The target is a PIN domain-containing protein. Its site combines a helical face, bearing nonpolar and acidic side chains, with neighbouring proline-rich loops.

Target sequence: MIILDTSSVLAIARGHRKLLRVADNAAASPFRHLLVPALCLMQAEITDAGSGMSALALPGIDIEPLDTVSSVAVATMVRDGLGGPDVCHALYASLPSPQRPQTDLILTDREDDYPPGTVTVDIDDDRLDD

The starting binder is a nanobody of 121 residues: EVQLLESGGGLVQPGGSLRLSCAASGFTISSKYMSWVRQAPGKGPEWVSGIFSVGDHTYYAASVKGRFTISRDNSKNTLYLQMNSLRAEDTAVYYCARLRGKGKVADAYPRGQGTLVTVSS

Structure prediction before any mutation:
Amino acid sequence: MIILDTSSVLAIARGHRKLLRVADNAAASPFRHLLVPALCLMQAEITDAGSGMSALALPGIDIEPLDTVSSVAVATMVRDGLGGPDVCHALYASLPSPQRPQTDLILTDREDDYPPGTVTVDIDDDRLDD
Amino acid sequence: EVQLLESGGGLVQPGGSLRLSCAASGFTISSKYMSWVRQAPGKGPEWVSGIFSVGDHTYYAASVKGRFTISRDNSKNTLYLQMNSLRAEDTAVYYCARLRGKGKVADAYPRGQGTLVTVSS
């Protein structure tokens, strides 16, 4: 799984070419899915109306929902000062779980805002051209 | 006043083990992302390991993964770093810190004198 944070959602909506290619490749693969945390969708829509819906119109992009467990976890991270609710939802979604035991990658233009040890890639990174 | 006090460093042979402790006061570590950072002589600070409050998920730098274990005891408000299979390259002053972003390693707060680990035959 690859996580699209608020910055990635906004970039897709604004026609970012590398991320559009990543989305096309994900749509063609049964093993590669792009995940937008619900609070990142919300923040993108607040920032630029229609941006989140524009990204969701692309095949291969799914939502990571907010539920009871994730709501409390995200709140704890926000109280720790790790970022706003959108950043902390992306961070929570990246954590290993029994269903996804590996750490998921966060695509972002704000790598420095995530705690050390999280796996992040800049949206302009040359590795995305593969 | 927020303070972090590191202890448990010392001289150890290659292949040996040490356990570092970090006693926190003025805040509660159970709700915080806590890290160990080290600084070797003449080098910049290097993040070593971190532990999340959510699910106690742990992270390690590639250079220490499989050898070091971060943990905490919330009842003692204390963070630990168990260091096994120590190598000469692990020689550094070790600090615990609150790090909120990758760009904040040099600005870790609070920061005491740290605890010196020397790995030498």

Every structure and binding effect described here is computed rather than measured. Numbering is sequential along each chain and follows no antibody scheme.

At the outset, the nanobody's CDR1 lies against target Asp80, Leu82, Pro115 and Pro116. CDR2 covers the patch around target Met77, Tyr92 and Leu95, while CDR3 reaches from Asp80 to the target's Asp112–Thr120 segment. Each variant is made from the best design so far, the incumbent, and compared with it.

Following Y33H in CDR1, the complex shows greatly impaired binding in the prediction. Binder Tyr33 rests on target Leu82 and Pro115 and hydrogen-bonds to the Pro116 backbone. The shorter histidine may be unable to do both, but the variant cannot be placed reliably, so its contacts are uncertain.

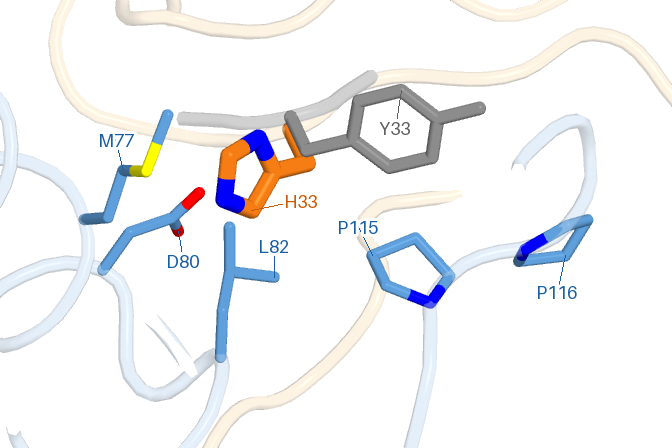
Y33H is laid onto the earlier pose, with the old side chain gray, the new one orange, and target residues including Leu82, Pro115 and Pro116 blue. Throughout, dashed lines are the polar contacts of just the one model drawn; the text counts only contacts that most of the models share.

Following G55R in CDR2, the nanobody is expected to bind much more tightly. Glycine makes no lasting contact, whereas arginine lies against target Tyr92 and hydrogen-bonds to it and to the Pro96 backbone. A long side chain tipped with donors appears to reach previously unused partners, outweighing lost contacts with target Ala73 and Pro115. This variant becomes the incumbent.

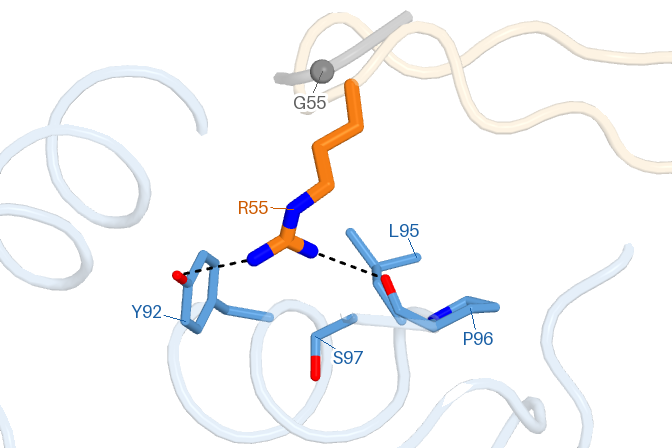
G55R is shown with target Tyr92, Leu95, Pro96 and Ser97.

With the incumbent as the baseline, F52M in CDR2 raises predicted affinity. Phenylalanine touches target Met77, Leu82, Leu91 and Leu95; methionine keeps only Met77, while binder Val54 regains target Ala73. A flexible chain may let the loop settle better, though the contacts alone do not explain the gain. The mutation is carried forward with G55R.

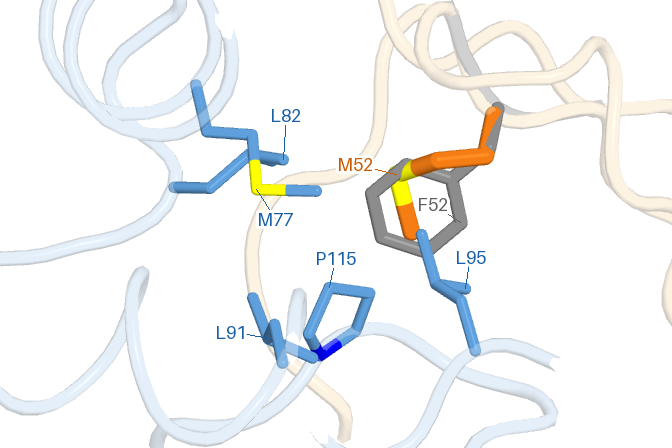
F52M is shown among target Met77, Leu82, Leu91 and Leu95.

The modelled interaction made by the V54M variant loses much strength against the incumbent. At this CDR2 position, both side chains meet target Ala73, Met77, Tyr92 and Leu95, so no lost partner accounts for the result. Compact valine may simply fit the space better.

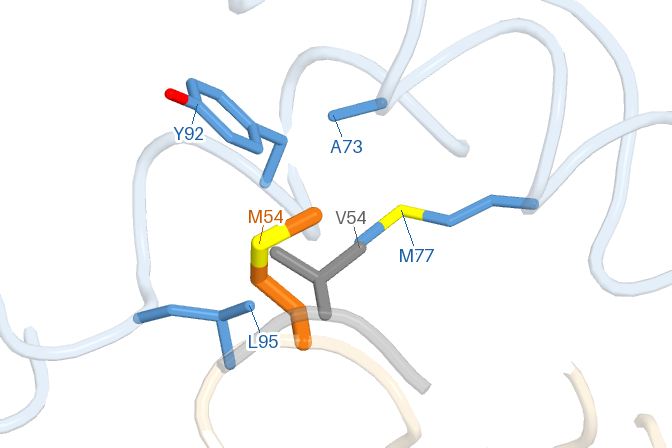
V54M is shown beside target Ala73, Met77, Tyr92 and Leu95.

Following R100T in CDR3, the computed complex shows impaired binding. Arginine hydrogen-bonds to the backbone of target Asp80 and rests on Gly81 and Leu82, all of which threonine merely grazes. Binder Gly101 gains a backbone bond to target Gly81, but binder Gly103 loses its own to target Asp112, suggesting that the loop shifts.

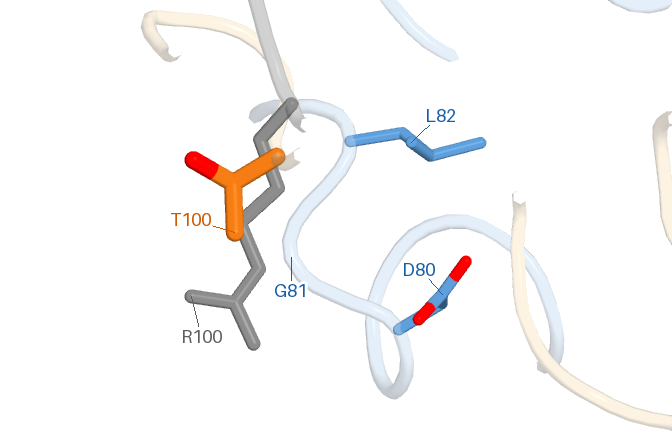
R100T is shown with target Asp80, Gly81 and Leu82.

Following G101K in CDR3, the nanobody is predicted to bind more tightly. Where glycine only skims the surface, lysine lies along target Asp113 and hydrogen-bonds to the backbones of Leu82 and Asp113. It thus bridges separate stretches of the target, and its charge probably suits the acidic surroundings. The mutation joins G55R+F52M in the incumbent.

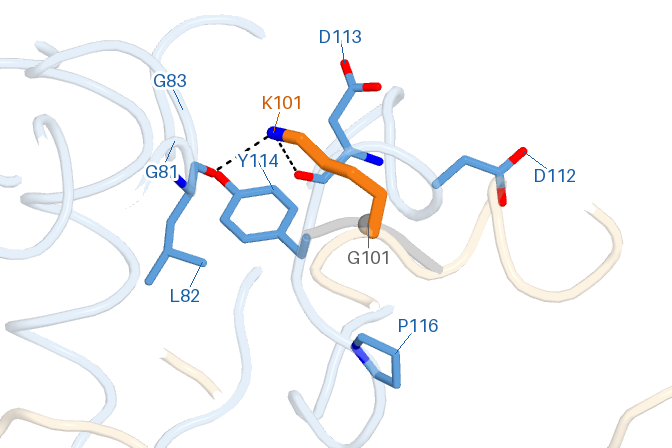
G101K is shown with target Leu82, Asp112 and Asp113.

Relative to this new incumbent, K102S in CDR3 lowers predicted affinity. Lysine lies across target Asp112, Pro115, Pro116 and Thr118, hydrogen-bonding to Thr120 and the Thr118 backbone. Serine preserves the main-chain pairing with target Asp112 and Tyr114 and adds bonds to the Glu111 and Tyr114 backbones, but these apparently cannot replace the longer reach.

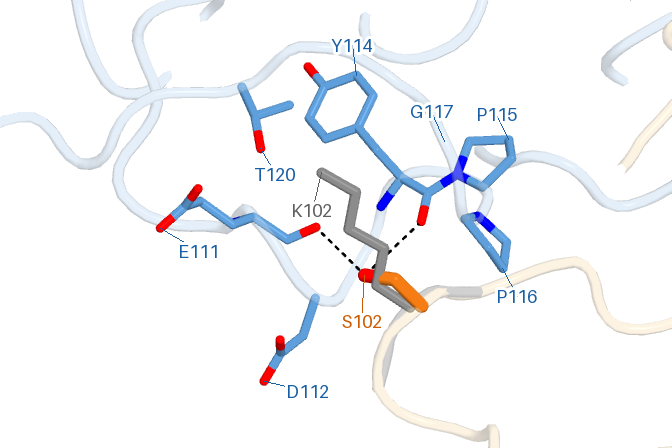
K102S is shown with target Glu111, Asp112, Tyr114 and Thr120.

The interaction made by the L99G variant is computed to be far weaker than the incumbent's. Leucine in CDR3 sits against target Pro116, whereas glycine only brushes Asp80. Binder Tyr33 also loses its hold on target Pro115 and Pro116, which suggests that the leucine supports the tyrosine as well as touching the target.

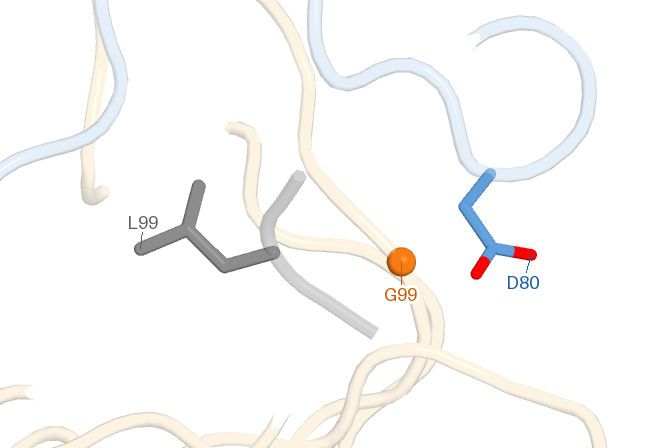
L99G is shown near target Asp80, with the old binder laid onto the new pose.

Following Y59L in CDR2, the modelled complex shows weaker binding. Tyrosine covers target Gly117 and Thr118, but leucine reaches only Gly117, and other CDR2 contacts rearrange. A flat ring plausibly suits the backbone exposed at a glycine better than a branched chain does.

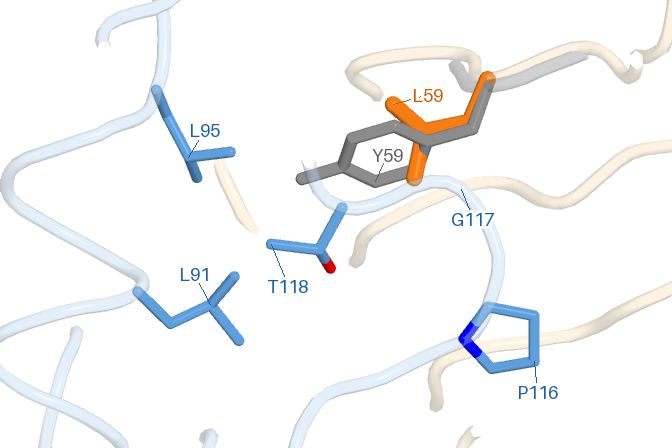
Y59L is shown beside target Pro116, Gly117 and Thr118.

Following K102V, the nanobody is expected to bind much less tightly. Of the lysine's contacts, valine retains only the backbone bond with target Tyr114, and binder Lys101 loses its bond to target Leu82. Branching close to the main chain may disturb the lie of CDR3, compounding the loss of length.

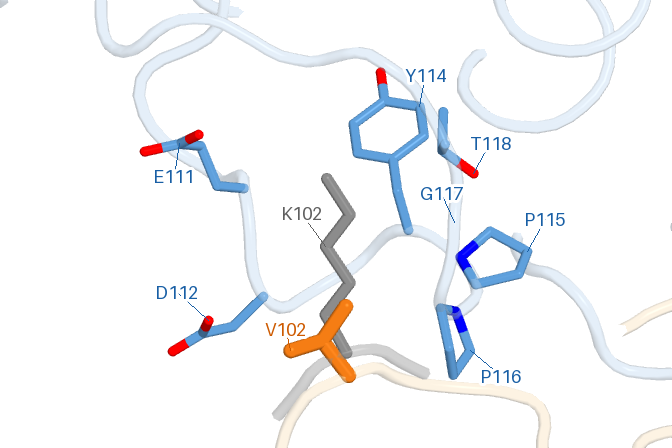
K102V is shown with target Asp112, Tyr114, Pro116 and Thr118.

With the incumbent as the baseline, K102F sharply lowers computed affinity. Phenylalanine touches only target Pro116, and the backbone pairing with Asp112 and Tyr114 disappears. Binder Arg100 and Lys101 lose their hydrogen bonds to the target too, as though the bulky ring displaces the loop.

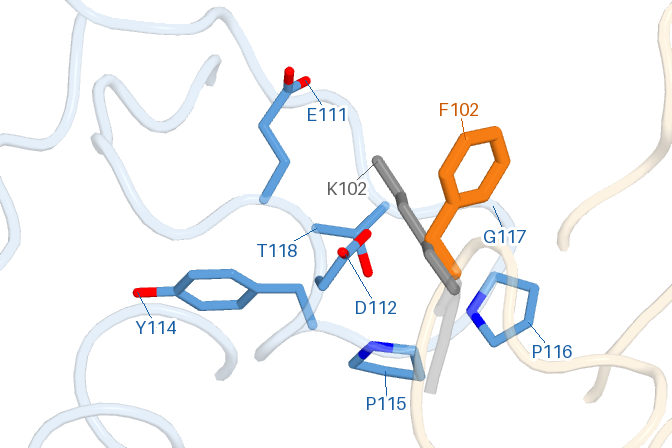
K102F is shown with target Asp112, Tyr114, Pro115 and Pro116.

The predicted interaction made by the K102P variant loses strength against the incumbent. Proline still nestles against target Asp112, Pro115 and Pro116, but it has no amide hydrogen or amino tip, and the lysine's hydrogen bonds vanish, as does binder Gly103's. Like serine, it keeps contact with target Asp112 and spares the bonds of binder Lys101, perhaps explaining why both cost less than valine or phenylalanine.

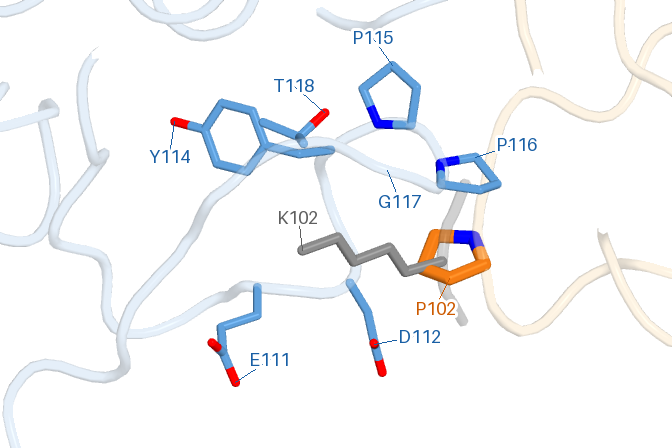
K102P is shown beside target Asp112, Pro115 and Pro116.

Following H57A in CDR2, the complex shows impaired binding in the prediction. The histidine ring leans on target Leu95 and Pro96, which alanine scarcely reaches. The likely cost is nonpolar surface left uncovered.

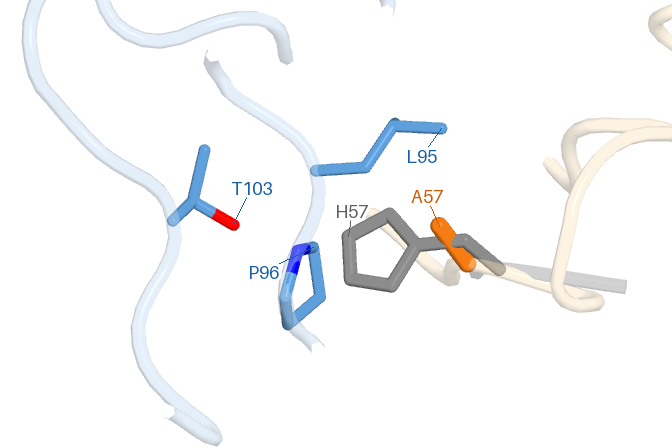
H57A is shown with target Leu95, Pro96 and Thr103.

Following K101L, the nanobody is predicted to bind far less tightly. Leucine still contacts target Asp113 but cannot hydrogen-bond through its side chain to the Leu82 and Asp113 backbones. Since glycine also trails lysine here, the benefit seems to come from the charged tip, with nonpolar bulk poorly suited to this acidic spot.

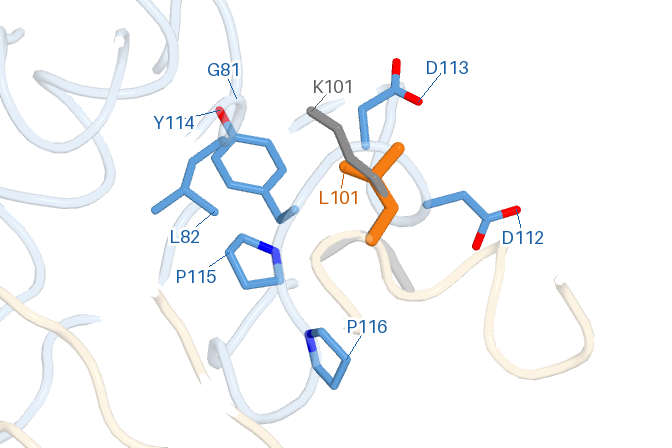
K101L is shown with target Leu82, Asp112 and Asp113.

Against the incumbent, R100S lowers modelled affinity. Serine keeps contact with target Leu82 but gives up the packing and backbone hydrogen bond at Asp80. As with threonine, a short hydroxyl side chain appears unable to stand in for arginine's length and charge.

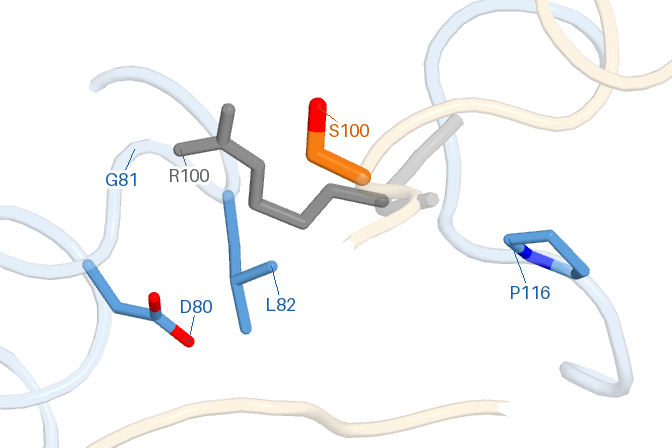
R100S is shown beside target Asp80, Gly81 and Leu82.

The best design overall is G55R+F52M+G101K, which has a confidently modelled interface and is predicted to bind far better than the starting nanobody.

Its sequence: EVQLLESGGGLVQPGGSLRLSCAASGFTISSKYMSWVRQAPGKGPEWVSGIMSVRDHTYYAASVKGRFTISRDNSKNTLYLQMNSLRAEDTAVYYCARLRKKGKVADAYPRGQGTLVTVSS

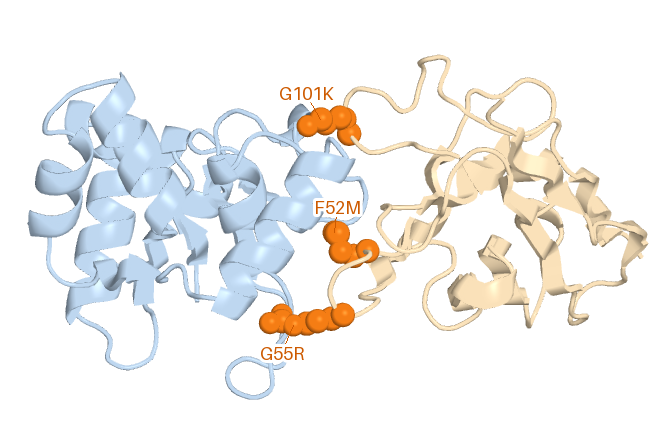
The whole final complex is shown with the target pale blue, the binder pale orange, and the side chains of G55R+F52M+G101K as orange spheres.

The predictions favor long, basic side chains in CDR3, where the target offers acidic residues and exposed backbone. Binder Arg100 engages target Asp80, binder Lys101 links target Leu82 to Asp113, and binder Lys102 pairs with the target main chain while reaching Thr118 and Thr120. Beside them, the target's Pro115–Pro116 stretch is best served by the ring and hydroxyl of binder Tyr33 together with the nonpolar bulk of binder Leu99.

In CDR2, the predictions favor flexible Met52 and compact Val54 against the target's nonpolar helical patch, Arg55 to bond with target Tyr92 and Pro96, and rings at binder positions 57 and 59 to cover the adjoining loops. They disfavor trimming side chains that cover the target's prolines, lengthening binder position 54 to methionine, and exchanging the basic residues at binder positions 100–102 for short or nonpolar ones.